Changing a nanobody against ImmR, one residue at a time

The target is ImmR, a helix-turn-helix transcriptional regulator from Bacteroidota: METQALKELGRIIREKREEKGLTQIEVADKAELDRNYIGMVERGERNPSYLSLIKIAKGLNITVDQLIKP

The starting binder is a 125-residue nanobody: QVQLVESGGGSVQAGGSLRLSCAASGTISRFSTVGWFRQAPGKEREGVAALFVEVGSTYYADSVKGRFTVSLDNAKNTVYLQMNSLKPEDTALYYCAAPKILPPRIFRPENYSYWGQGTQVTVSA

Here is the predicted structure of the unmutated complex.
Amino acid sequence: METQALKELGRIIREKREEKGLTQIEVADKAELDRNYIGMVERGERNPSYLSLIKIAKGLNITVDQLIKP
Amino acid sequence: QVQLVESGGGSVQAGGSLRLSCAASGTISRFSTVGWFRQAPGKEREGVAALFVEVGSTYYADSVKGRFTVSLDNAKNTVYLQMNSLKPEDTALYYCAAPKILPPRIFRPENYSYWGQGTQVTVSA
Repeated sequence: METQALKELGRIIREKREEKGLTQIEVADKAELDRNYIGMVERGERNPSYLSLIKIAKGLNITVDQLIKP
Repeated sequence: QVQLVESGGGSVQAGGSLRLSCAASGTISRFSTVGWFRQAPGKEREGVAALFVEVGSTYYADSVKGRFTVSLDNAKNTVYLQMNSLKPEDTALYYCAAPKILPPRIFRPENYSYWGQGTQVTVSA
């Protein structure tokens, strides 16, 4: 289901951000994304593009493969 | 309405090669991802390869790494699965699929909303 997949992706991103000790605003600034965007993605309110997800991973200082898994 | 159609299946001897095609009724680049899945009789559908269309990133199941290659031809609106060094255990009905949203688990069939009818691949010993 689309909603469940969005929530799962958001949960994964939140977990990685918290492991790094970063705020949503810090990640958004590093990713060069709107400051509200990380929060919206983490809550499952946005369907990020693959390029946006690469930017998020860069902001988290991880690889995109740590956010999208087999 | 989105339709996906697989083609290129057939029978080959072990060690042989086949190339499967996945054609979309609309523009294939509208999808974030195209995944290839397979299902052998009596088994669950499993993911084998996926392509993230926007940047061309690819992912493979361990059982096919080094033998299968997924690629995109935008001009033909088609995604290919090149299958080399085929083994009898690769025998299955092969499907291409696309999600409505970016799939956090790439090889989880439940993340995909659009499915083709499948093309049979049979590999003889």

Both chains are numbered sequentially, without an antibody numbering scheme. The binder's CDR2 loop sits around target Y50, L51 and D65. Its CDR3 loop runs past the target's first helix (E2 to L9), N47 and the tail (I68 to P70).

All structures and binding outcomes here are computed from a model of the interface, and none is measured. Each mutant makes one change to the reference, the best design so far.

Binder F52, in CDR2, rests against target Y50 and I68. Is the F52→D mutant a stronger or weaker binder than the reference? Prediction: weaker. The model cannot place it with confidence, so its contacts are unknown. A short, charged side chain probably makes a poor substitute for a greasy ring.

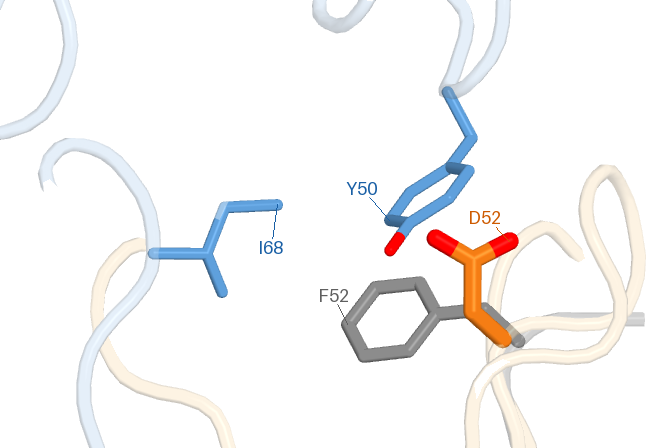
F52→D, laid onto the earlier pose near target Y50 and I68, with the old side chain gray, the new one orange and target residues blue. In every panel, a dashed line is a polar contact in that particular model; the text counts only contacts that most of the models share.

Does F52→Y, which adds a hydroxyl to that same ring, impair binding? Prediction: yes. Again the placement is unreliable, though the result suggests that aromatic character alone is not enough.

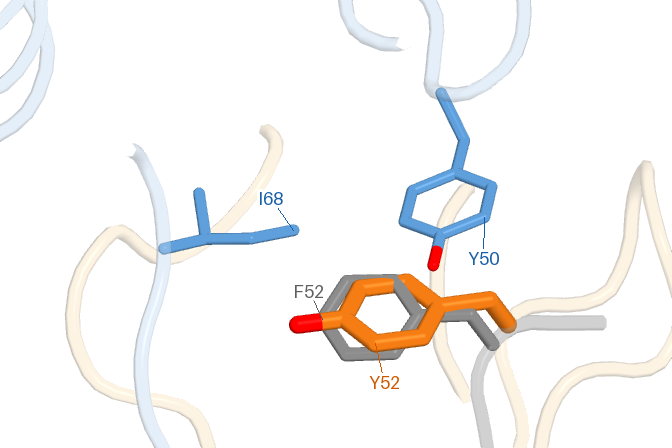
F52→Y with target Y50 and I68.

In CDR3, binder I101 touches target E2, A5, L6 and N47. Which way does I101→V shift affinity? Prediction: sharply upward. Valine, one carbon smaller, keeps all these partners except A5, while binder V55 lets go of target I54 and binder L102 of target I68. Those losses don't explain the gain, but perhaps the smaller side chain fits more easily against the helix. This mutant becomes the reference.

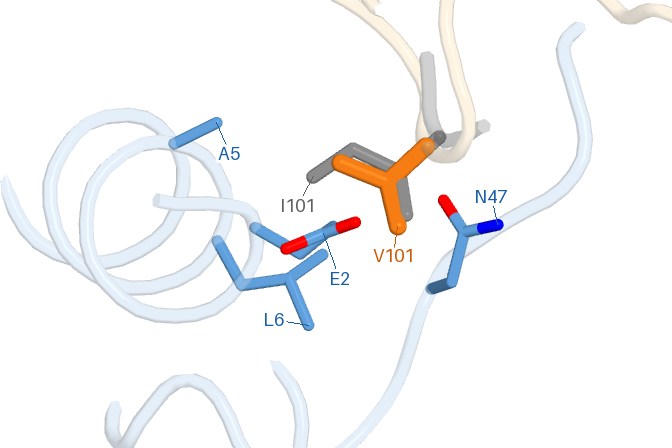
I101→V with target E2, A5, L6 and N47.

Binder P103 only grazes target I68. Would P103→A strengthen the grip? Prediction: no, it weakens it. Alanine brushes A5 and I68, binder P104 trades target A5 for I12, and binder I106 stops packing against target K69. Proline restricts the backbone, so its job may be to shape CDR3.

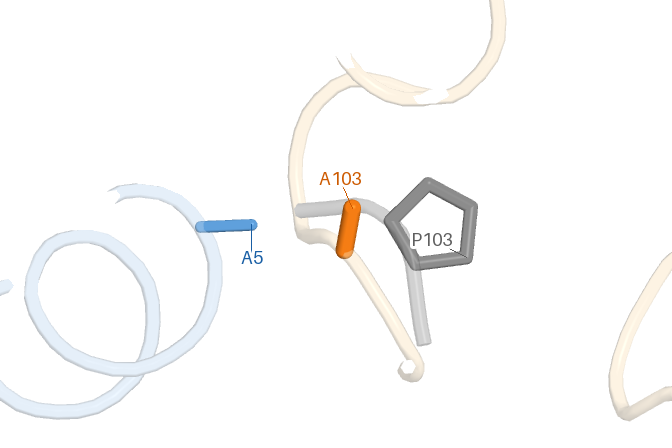
P103→A with target A5.

Back in CDR2, binder V55 lies against target Y50 and L51. Does V55→K make a stronger or weaker binder? Prediction: weaker. The binder shifts, and the lysine lands on target T63. Binder F52 leaves Y50 for V64 and D65, and binder E54 loses its hydrogen bonds to the backbone of Y50 and L51. A long, charged chain seems ill suited to this hydrophobic spot.

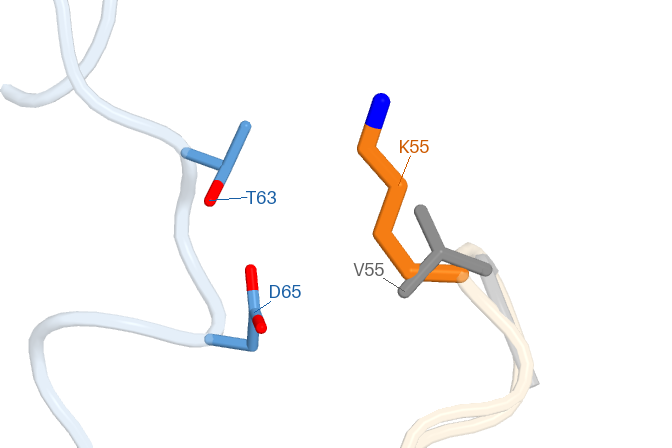
V55→K with target T63 and D65, the old binder laid onto the new pose.

F52→L puts a branched, nonpolar side chain in place of the ring that touches target Y50 and I68. Does it impair binding? Prediction: yes, severely. Leucine reaches Y50 but misses I68, and binder S57 and Y59 lose their hydrogen bonds to Y50. The phenyl ring may help organize its neighbors.

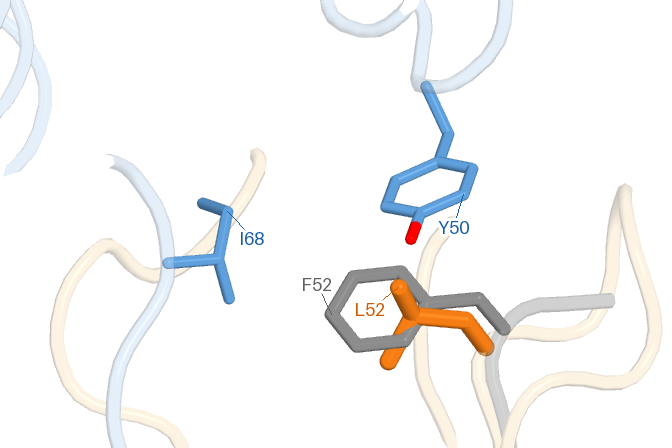
F52→L with target Y50 and I68.

Binder R108, in CDR3, forms a salt bridge with target E8. Where does R108→Y take affinity? Prediction: it stays about level. The tyrosine gives up the bridge and only skims target P70, which suggests that this charge pair contributes little. The reference keeps R108.

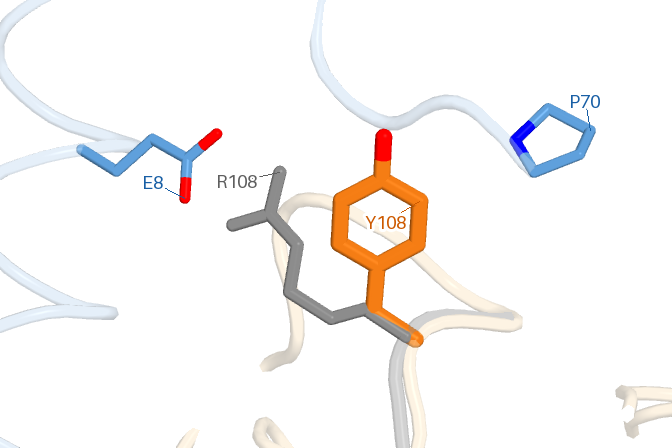
R108→Y with target E8 and P70.

Binder Y59, in CDR2, hydrogen-bonds to target Y50 and D65 and also leans on D65. Would Y59→R tighten the grip? Prediction: no, it loosens it greatly. Arginine bonds to the backbone of D65 and I68 but forms no salt bridge with D65. The link to Y50 disappears, as do the contacts of binder S57 with Y50, so tyrosine's shape and hydroxyl probably matter more here than an opposite charge.

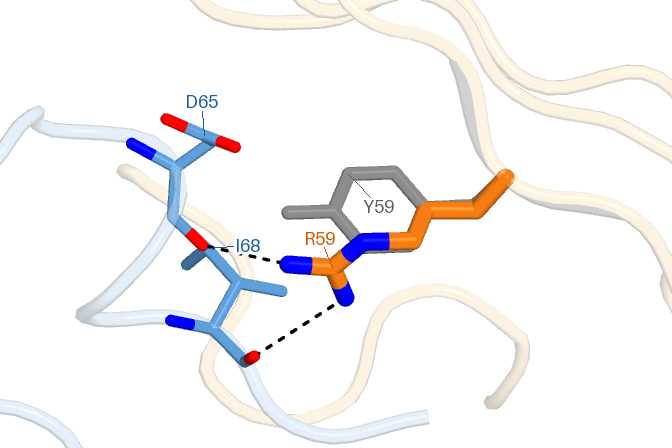
Y59→R with target D65 and I68, the old binder laid onto the new pose.

Binder P104 nestles against target A5, E8 and L9, and shares a backbone hydrogen bond with K69. Is P104→R stronger or weaker? Prediction: much weaker. Arginine keeps the backbone bond and L9, but exchanges A5 and E8 for I12, and binder R105 loses its salt bridge to E8. This largely nonpolar site likely prefers a compact, uncharged residue.

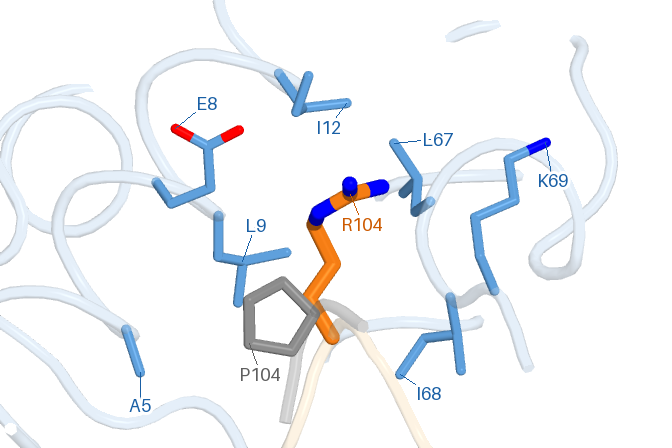
P104→R with target A5, E8, L9, I12 and L67 to K69.

Binder F52 still touches target Y50 and I68 in the V101 reference. Does F52→Y impair binding in this setting? Prediction: yes, heavily. Tyrosine retains both partners, but binder S57 loses its hydrogen bond to Y50, R105 its bridge to E8, and I106 its contact with I68. The hydroxyl may be hard to accommodate without disturbing the fit.

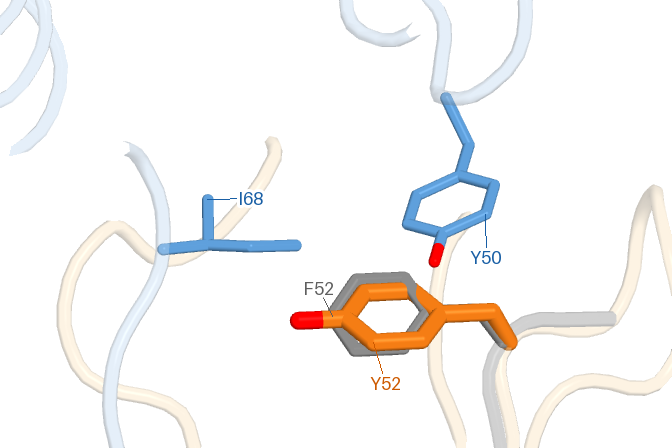
F52→Y in the V101 background, with target Y50 and I68.

Binder L102 sits against target Y50 and L53, with its backbone hydrogen-bonded to N47. In which direction does L102→M move affinity? Prediction: upward. Methionine keeps all of this and adds target L9 and S49. Its longer, unbranched chain probably fills the space between the helices better. M102 joins V101 in the reference.

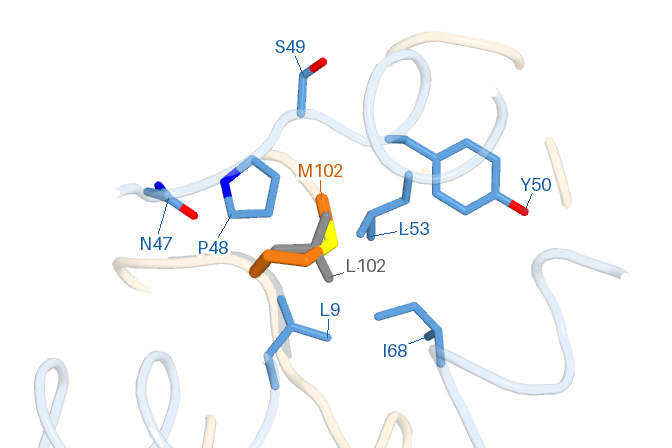
L102→M with target L9, N47 to Y50, L53 and I68.

Binder K100, in CDR3, lies along target E2 and forms a salt bridge with it. Would K100→R strengthen the grip? Prediction: no, it stays roughly the same. Arginine still touches E2 but without the bridge, so this pairing also looks dispensable. K100 stays.

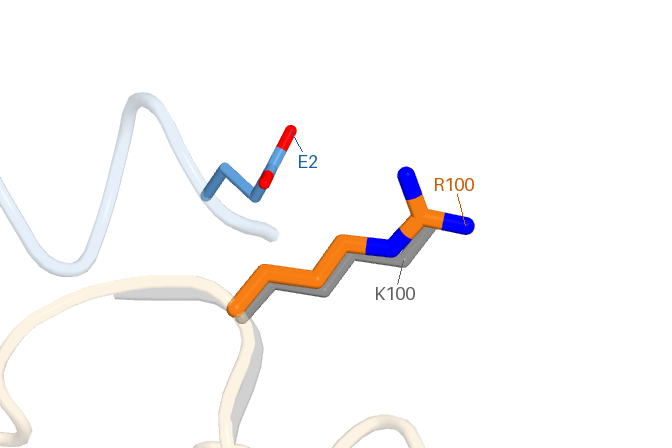
K100→R with target E2.

Binder I106 packs against target K69, and their backbones share a hydrogen bond. Is I106→F stronger or weaker than the reference? Prediction: stronger. Phenylalanine preserves the bond and spreads over I68, K69 and P70, while binder R105 gains a hydrogen bond to the P70 backbone. The broad ring seems to cover the target's tail more fully. F106 is carried forward.

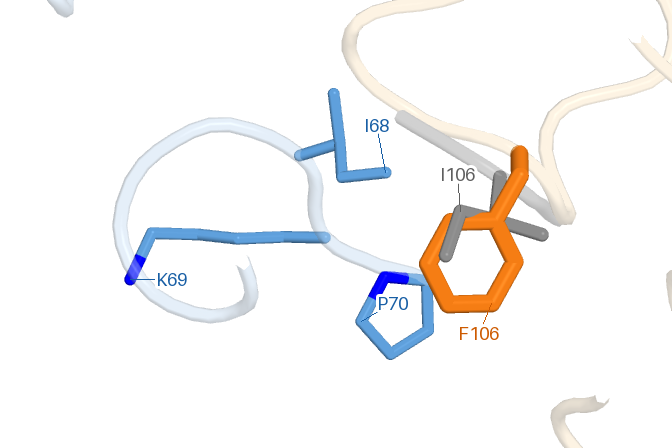
I106→F with target I68, K69 and P70.

Binder F106 now spans target I68 to P70. Does F106→L impair binding? Prediction: yes. Leucine holds the backbone bond to K69, but its packing shrinks to I68. Like isoleucine, it probably offers too little surface.

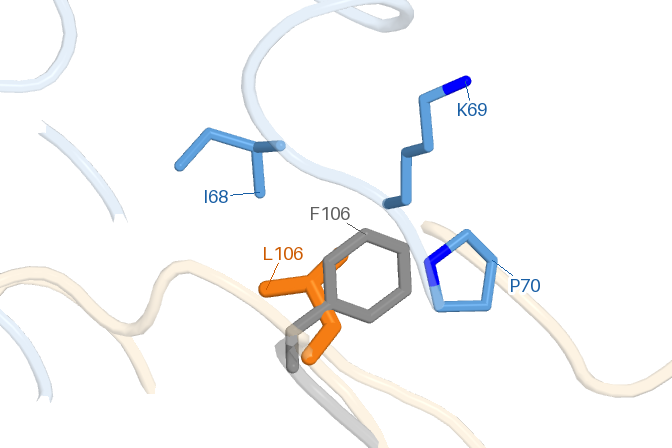
F106→L with target I68, K69 and P70.

F106→Q places a polar amide where the ring meets those same tail residues. Which way does affinity go? Prediction: steeply downward. No trustworthy pose emerges, but the result fits a position that needs a large nonpolar face.

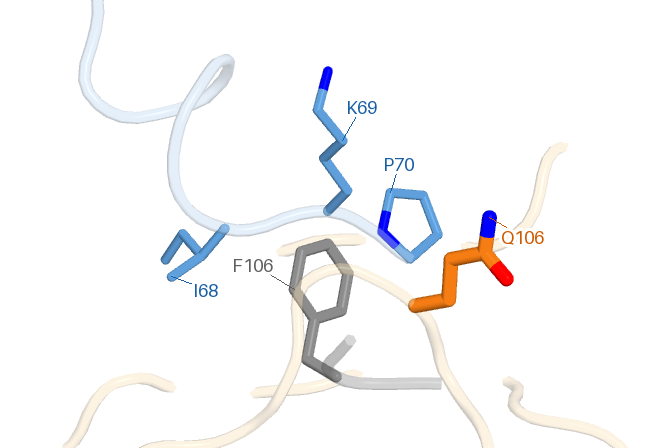
F106→Q, laid onto the earlier pose near target I68, K69 and P70.

Would F52→I, which branches close to the backbone, improve on the ring's hold on target Y50 and I68? Prediction: no, the grip is far weaker. Like leucine, isoleucine touches only Y50. Binder E54 loses its bond to the backbone of target L51, V55 its packing on L51, and S57 its bond to Y50. Taken together, the changes at 52 suggest a need for a flat, wholly nonpolar ring.

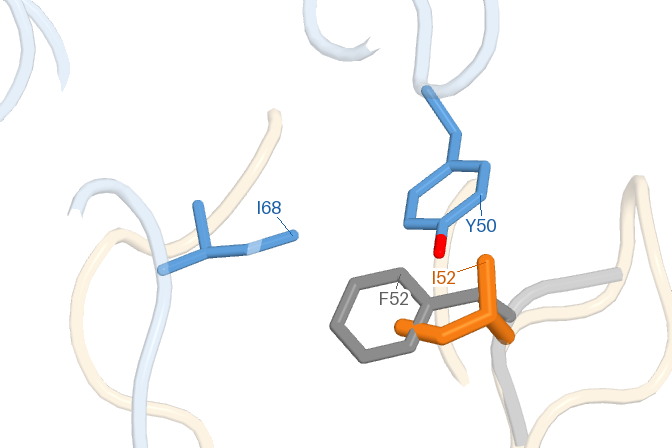
F52→I with target Y50 and I68.

Binder S57, in CDR2, both touches and hydrogen-bonds to target Y50. Is S57→M stronger or weaker? Prediction: neither, about on par. Methionine keeps the packing without the hydrogen bond. That bond seems replaceable, so its loss alone is unlikely to explain the earlier drops. The reference keeps S57.

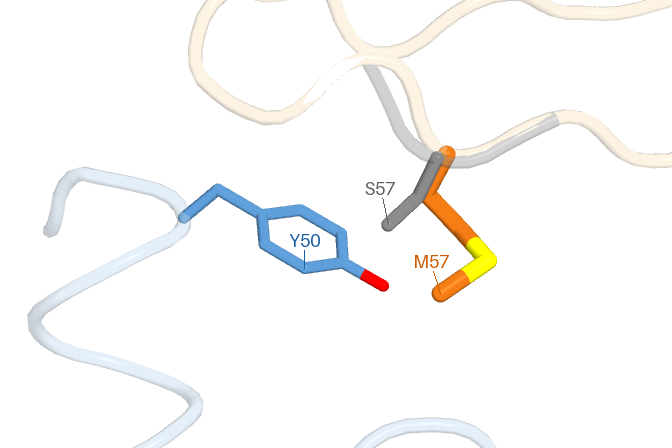
S57→M with target Y50.

P104→E brings a negative charge to the binder proline that meets target A5, E8 and L9. Does it impair binding? Prediction: yes, greatly. Glutamate keeps the backbone bond to K69 but packs only against L9, and binder R105 loses its bond to P70. Since both charges fare poorly here, the likely cause is the loss of proline's compact, rigid, nonpolar ring.

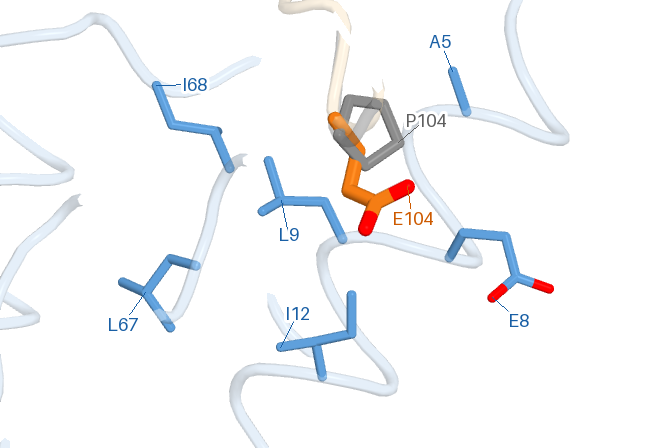
P104→E with target A5, E8, L9, I12, L67 and I68.

The best design overall carries I101→V, L102→M and I106→F. It has a confidently modelled interface and is predicted to bind far better than the start.

Its sequence is: QVQLVESGGGSVQAGGSLRLSCAASGTISRFSTVGWFRQAPGKEREGVAALFVEVGSTYYADSVKGRFTVSLDNAKNTVYLQMNSLKPEDTALYYCAAPKVMPPRFFRPENYSYWGQGTQVTVSA

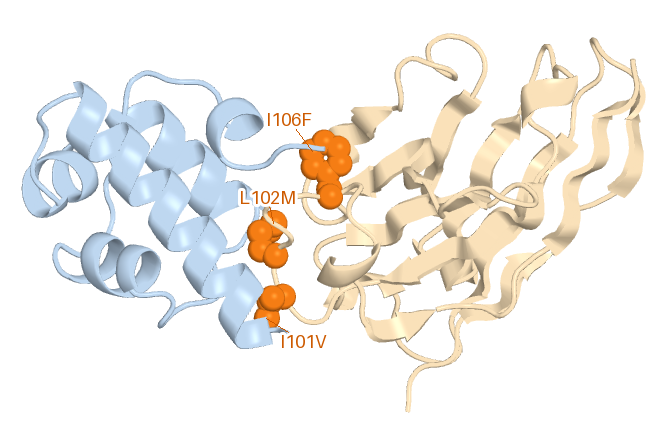
The final complex, with the target pale blue, the binder pale orange and the changed side chains as orange spheres.

For this target, the predictions favor closely fitted nonpolar side chains. In CDR3, that means a small valine at 101 against target L6, a flexible methionine at 102 reaching L9, Y50 and L53, prolines at 103 and 104, and a broad phenylalanine at 106 over the tail. In CDR2, they favor F52, V55 and Y59 gathered around target Y50.

Binder positions 57, 100 and 108 look more forgiving, and the salt bridges from 100 and 108 seem to add little. The changes to avoid, by these predictions, are charges at 52, 55, 59 or 104, a hydroxyl or a branched aliphatic side chain at 52, and a smaller or polar residue at 106.